The target is a eukaryotic peptide-methionine (R)-S-oxide reductase, an enzyme that repairs oxidized methionine. The binder is a nanobody, numbered sequentially along its chain rather than by an antibody scheme.

Target sequence: MSSCGGASSKLDKDPKQITKEEWKKVLTPEQFHITQEAGTEPKGTGKLDNFFKPGNYNCICCGIELFLSDNKFDSGCGWPAFDESVGNDKNIIRLEDNSYGYLRTEVRCKNCNAHLGHVFDDGPKNTTGQRYCINSCAIGFFPAPPKQDK

Starting nanobody: QVQLVESGGGLVQAGGSLRLSCAASGNTYSSYFMGWYRQTPGSQRELVATIFMSPLIKAGNTNYVDSVKGRFTISGDNAKNTVYLQMSSLKPEDTAVYYCNLNPGFYGGEPENQYWGQGTQVTVSS

The site spans a largely hydrophobic patch (target P15, I18, E22, W23 and V26), a loop (C61 to I64) and neighboring strand residues (N58, F142 and P143). At the start, the nanobody's CDR2 covers the patch and loop, while its F33, N103 and Q114 meet the strands.

All structures and outcomes here are model predictions, not experimental results. Each candidate is built on the incumbent, the best design so far, and compared with it.

## Candidate 1

The predicted binding call for I57V + G108E is unchanged relative to the incumbent. In CDR2, the shorter valine keeps target C62 and trades P15 and I18 for W23, while binder K58 picks up D12. Position 108 in CDR3 has no lasting contact either way. Neither replacement is kept.

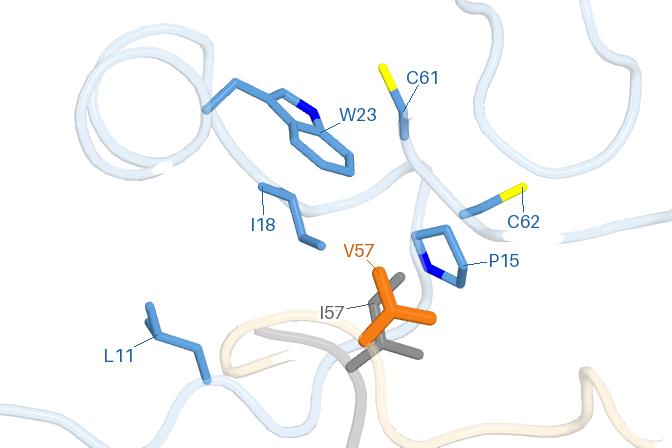
I57V near target P15, I18, W23 and C62, with the old side chain gray, the new one orange and target residues blue. Each close-up shows one of several predicted models, with close polar atoms joined by dashes; the discussion ignores those that don't recur across predictions.

## Candidate 2

F33T + G105E versus the incumbent: predicted weaker. F33 in CDR1 spans target N58, G63 and F142, whereas threonine reaches only F142. E105 in CDR3 merely grazes the surface around I60 and G140, and binder F106 gains K47. Losing the ring may be the cost, but neither replacement is tested alone.

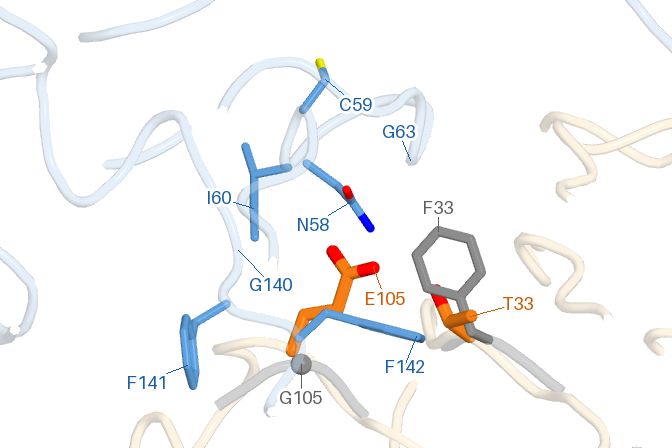
F33T + G105E with target N58, I60, G63, G140 and F142.

## Candidate 3

For the L56I variant, predicted affinity stays level. L56 in CDR2 rests against target I18, E22, W23 and V26, and isoleucine keeps all but E22. A similarly sized aliphatic group seems to serve equally well. The incumbent stands.

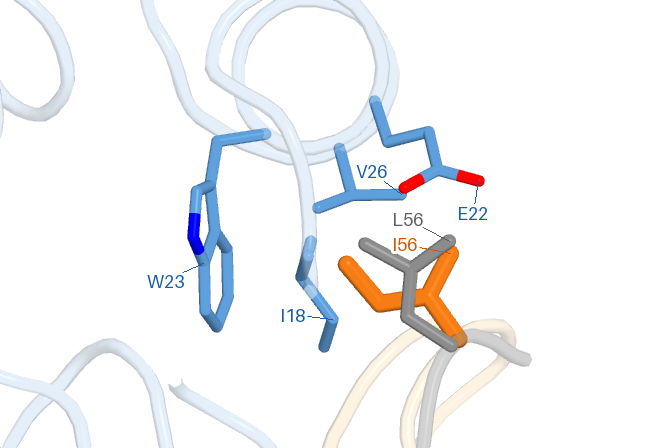
L56I with target I18, E22, W23 and V26.

## Candidate 4

The predicted call for L56H + G109E is greatly weakened binding. The model no longer places the nanobody reliably. G109 in CDR3 has no stable contact to lose, so polar histidine in leucine's hydrophobic patch is the likelier cause, though the pair is not separated.

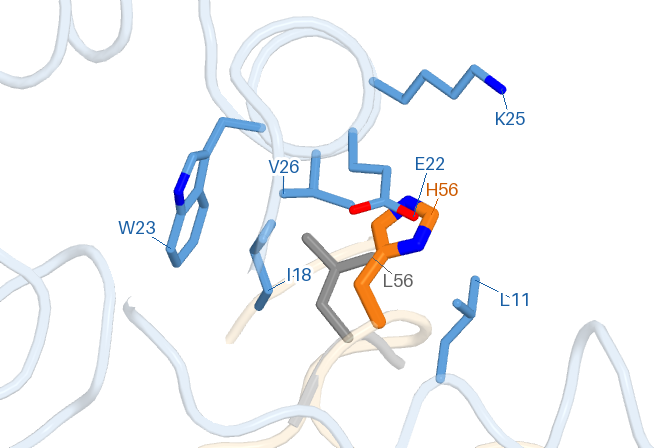
L56H with target I18, E22, W23 and V26.

## Candidate 5

G105L + F106W versus the incumbent: predicted stronger. Both original CDR3 residues only brush target F141. Now L105 lies against I60 and G140, W106 meets K47, and binder E112 gains a salt bridge to K53. The larger nonpolar side chains plausibly help seat the loop, though their shares are unknown. This becomes the incumbent.

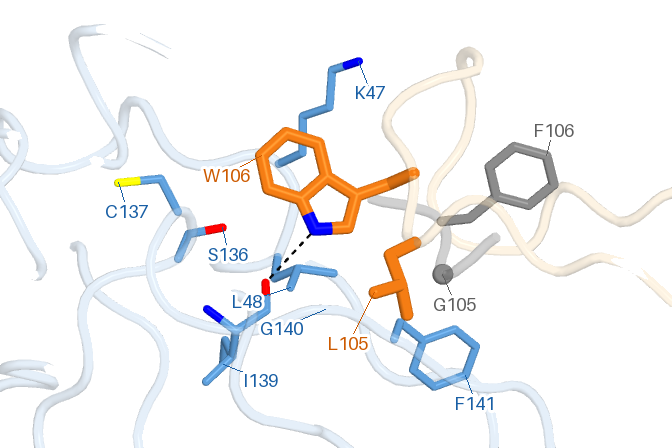
G105L + F106W with target K47, L48, G140 and F141.

## Candidate 6

For the L56F variant, predicted affinity falls. Phenylalanine keeps target I18, E22 and V26 and reaches L11, but loses W23. Binder K58 gains D12. The ring may be too bulky to settle where leucine does.

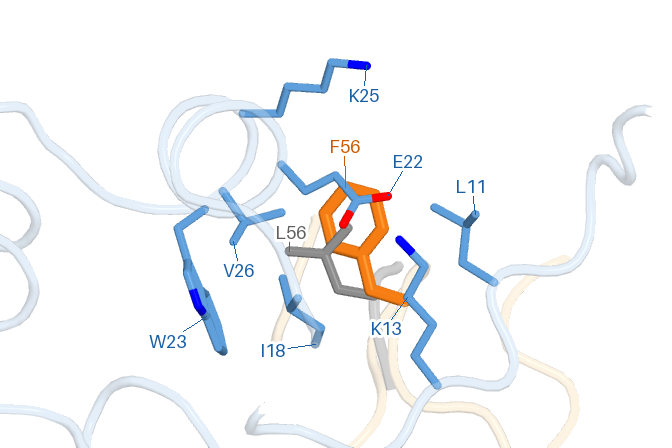
L56F with target L11, I18, E22, W23 and V26.

## Candidate 7

The predicted call for F52Y is greatly weakened binding. F52 in CDR2 lies on target C61, C62 and G63, while the tyrosine variant has no dependable pose. Only a hydroxyl is added, which suggests that this spot lacks either room or a hydrogen-bond partner for it.

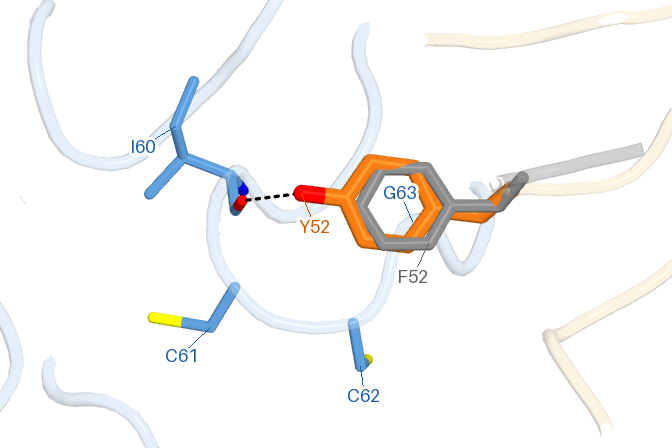
F52Y beside target I60, C61, C62 and G63.

## Candidate 8

F52W + L56R + K58Q versus the incumbent: predicted much weaker. No credible complex emerges. These CDR2 replacements enlarge the ring on the target's cysteine loop, put a charge at the hydrophobic patch and remove a lysine that skims L11. The first two are plausible causes but cannot be told apart.

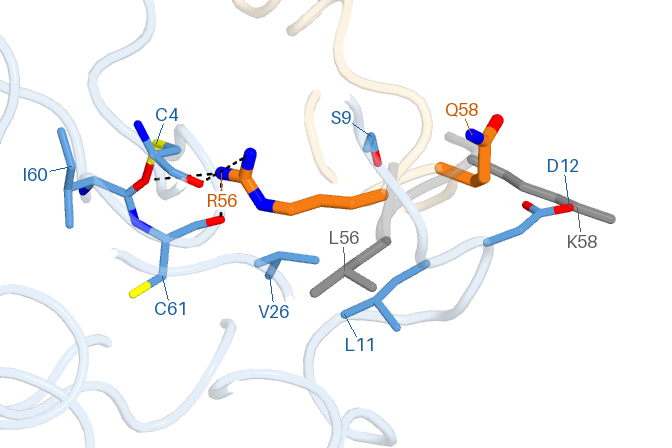
L56R + K58Q with target L11, D12, V26, I60 and C61.

## Candidate 9

For the L56T variant, predicted affinity falls steeply. Leucine's fit against target I18, E22, W23 and V26 gives way to an uncertain pose. Threonine branches like the tolerated isoleucine, so its shorter reach and its hydroxyl are the likely problems.

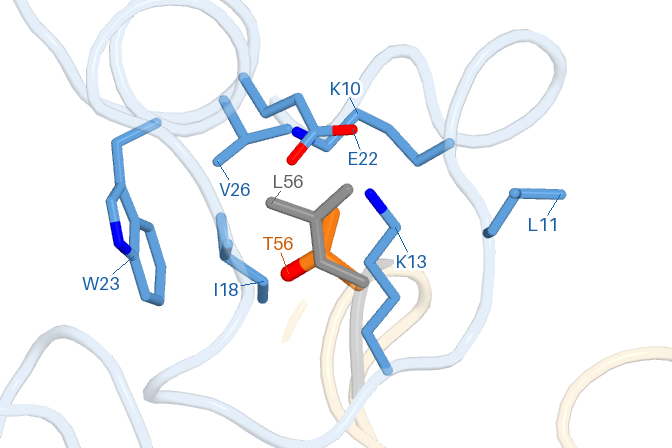
L56T with target I18, E22, W23 and V26.

## Candidate 10

The predicted call for Y107S + E112D + N113E, all in CDR3, is improved binding. Y107 grazes target T28, Q31 and I60, while serine grazes K47 instead. Like the glutamate before it, D112 lies against F51, K53 and F141 and forms a salt bridge with K53. Position 113 makes no steady contact. The contacts do not explain the gain. All three replacements enter the incumbent.

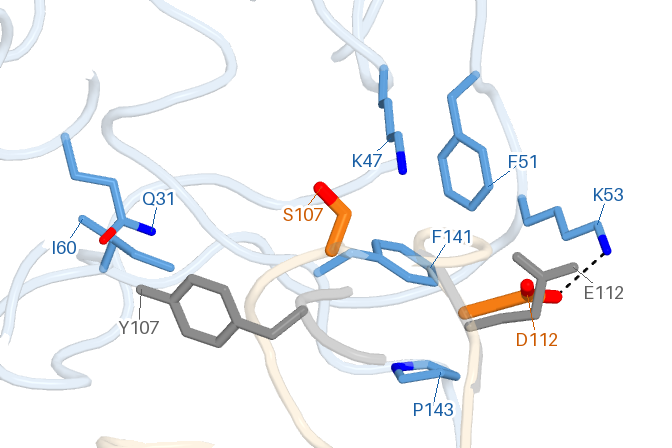
Y107S + E112D with target Q31, K47, F51, K53 and F141.

## Candidate 11

L56F versus the new incumbent: predicted weaker. The ring again keeps target I18, E22 and V26 but loses W23. The pose also shifts, and binder W106 leaves I60, which it touches in the incumbent. A poor fit in CDR2 can apparently unsettle CDR3.

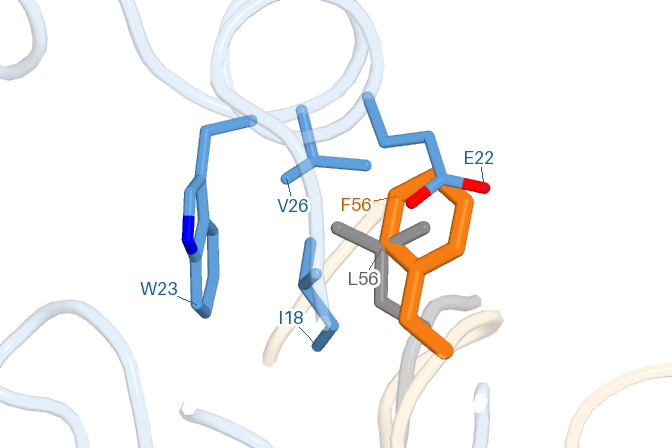
L56F with target I18, E22, W23 and V26.

## Candidate 12

For the F52Y + P55F variant, predicted affinity falls sharply. The incumbent has F52 on the cysteine loop and P55, also in CDR2, on target V26. The variant cannot be placed with confidence. F52Y alone does the same in candidate 7, so little can be learned about P55F.

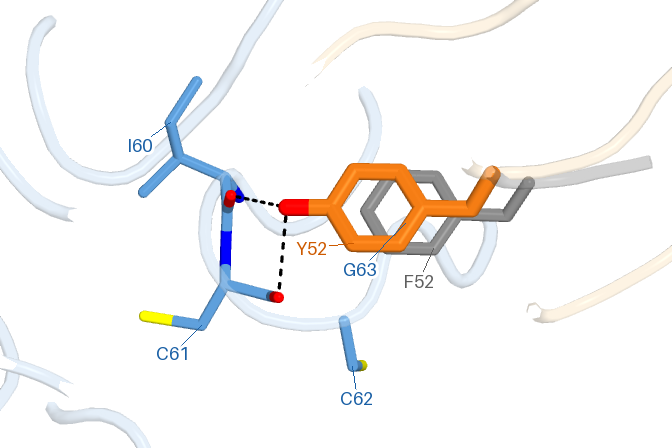
F52Y with target I60, C61, C62 and G63.

## Candidate 13

The predicted call for F52V is weakened binding. Valine only skims target C61, where phenylalanine covers C61 to G63. The nanobody shifts: its P55 loses V26, and its L56 trades I18 and E22 for K25. New contacts from binder F33 to C62 and R45 to P145 do not compensate. The ring seems to hold CDR2 in position.

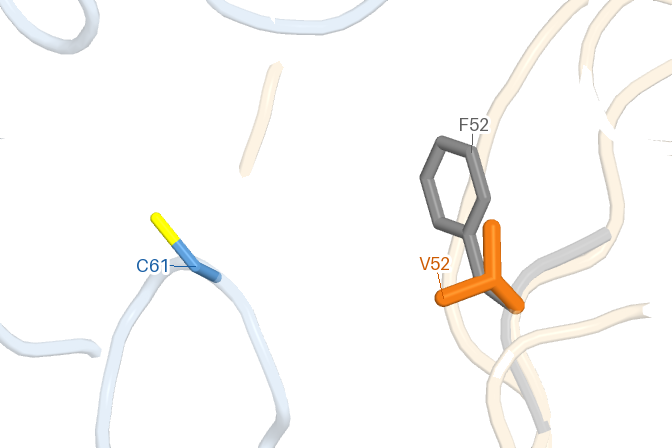
F52V near target C61, with the old binder laid onto the new pose.

## Candidate 14

L56I versus the incumbent: predicted equivalent. As before, isoleucine holds target I18, W23 and V26 and lets go of E22, suggesting that the E22 contact is dispensable. Leucine stays.

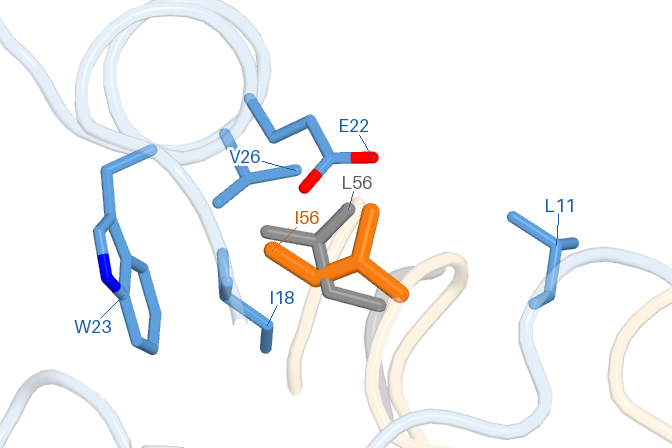
L56I with target L11, I18, E22, W23 and V26.

## Candidate 15

For the L56Q variant, predicted affinity falls a long way. Glutamine leaves most of leucine's patch, making only glancing contact with target K13 and I18. Binder W106 moves from I60 to K47. Glutamine is long enough, so its polar amide is the probable mismatch.

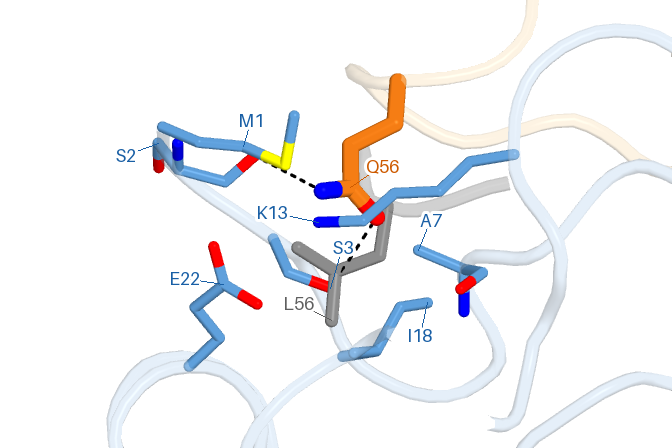
L56Q with target K13, I18 and E22.

## Candidate 16

The predicted call for N103F + S107Q + G109D, all in CDR3, is weakened binding. N103 only brushes target F141 to P143, while phenylalanine presses on F142 and P143, and binder Q114 loses P143. Q107 gives up serine's light touch on K47, and D109 lacks glycine's backbone hydrogen bond to that lysine. Either crowding or the lost bond could be responsible.

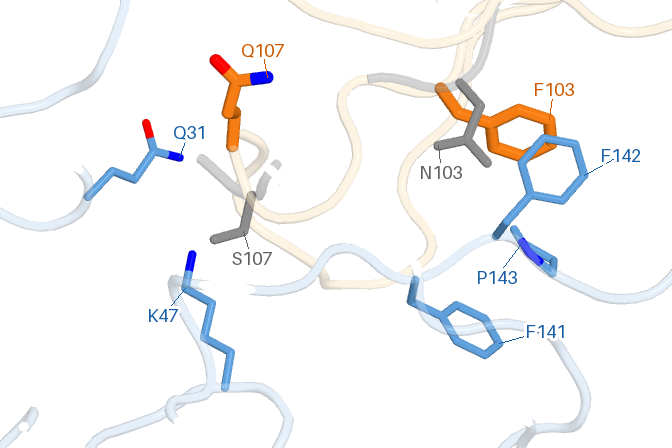
N103F + S107Q with target Q31, K47, F141, F142 and P143.

## Candidate 17

N103M + G108H versus the incumbent: predicted much weaker. Methionine settles against target F142 and P143, histidine firms up glycine's faint contact with K47, and binder N61 gains I64. However, binder G109 loses its hydrogen bond to K47, P111 loses L48 and D112 loses F141. One or both larger side chains seem to displace the rest of CDR3.

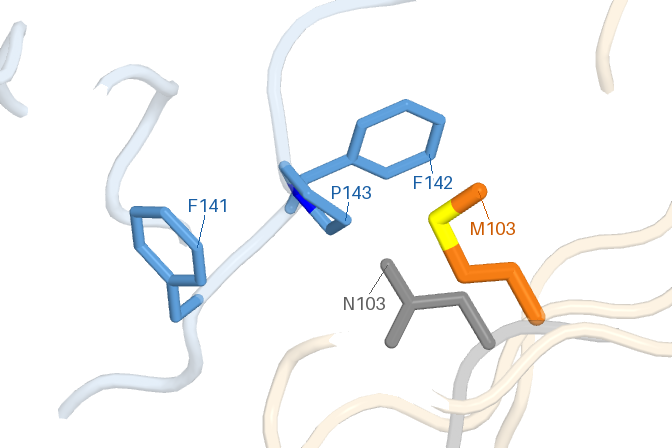
N103M with target F141, F142 and P143.

## Candidate 18

For the N103T variant, predicted affinity rises. Threonine turns asparagine's loose approach to target F141 to P143 into a definite contact with F142, although binder L105 loses G140. Its compact, methyl-bearing side chain plausibly meets the ring without crowding the loop. The replacement is kept.

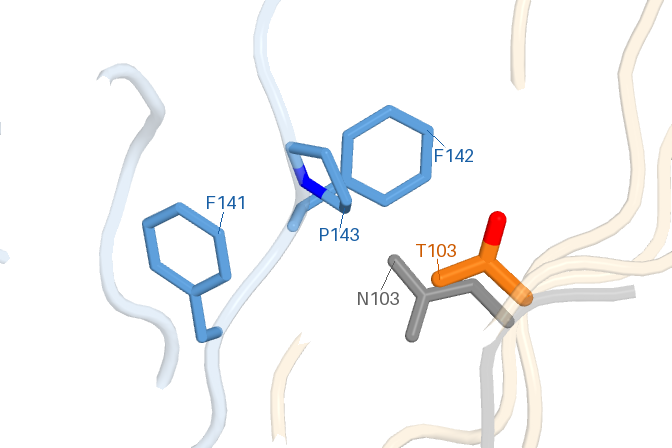
N103T with target F141, F142 and P143.

## The final design

Candidate 18 is the overall best, with a confidently modelled interface and far better predicted binding than the start. It carries N103T + G105L + F106W + Y107S + E112D + N113E, all in CDR3.

Final nanobody: QVQLVESGGGLVQAGGSLRLSCAASGNTYSSYFMGWYRQTPGSQRELVATIFMSPLIKAGNTNYVDSVKGRFTISGDNAKNTVYLQMSSLKPEDTAVYYCNLTPLWSGGEPDEQYWGQGTQVTVSS

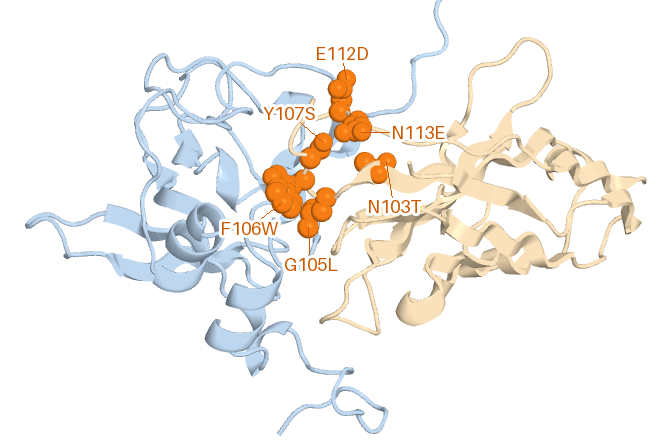
The final complex, with the target pale blue, the binder pale orange and side chains that differ from the start as orange spheres.

## What the target wants

The predictions favor keeping the original CDR2 core. Binder position 52 needs phenylalanine against the target's cysteine loop: valine is weaker, and tyrosine much weaker. Position 56 needs leucine or isoleucine against I18, W23 and V26, and an aromatic ring or polar side chain is best avoided. Position 57 accepts isoleucine or valine. F33, spanning N58, G63 and F142, is worth keeping, though that evidence comes from a paired replacement.

In CDR3, the predictions favor a compact threonine at 103 against target F142, the L105 and W106 pair around I60, and an acidic residue at 112 facing K53. Binder S107, G108 and G109 all hydrogen-bond to K47 through the backbone in the final model, and P111 rests on L48 and F51. In the later candidates, combinations that enlarge 103 together with residues at 107 to 109 fare worse, so the safer choice is to keep these positions small.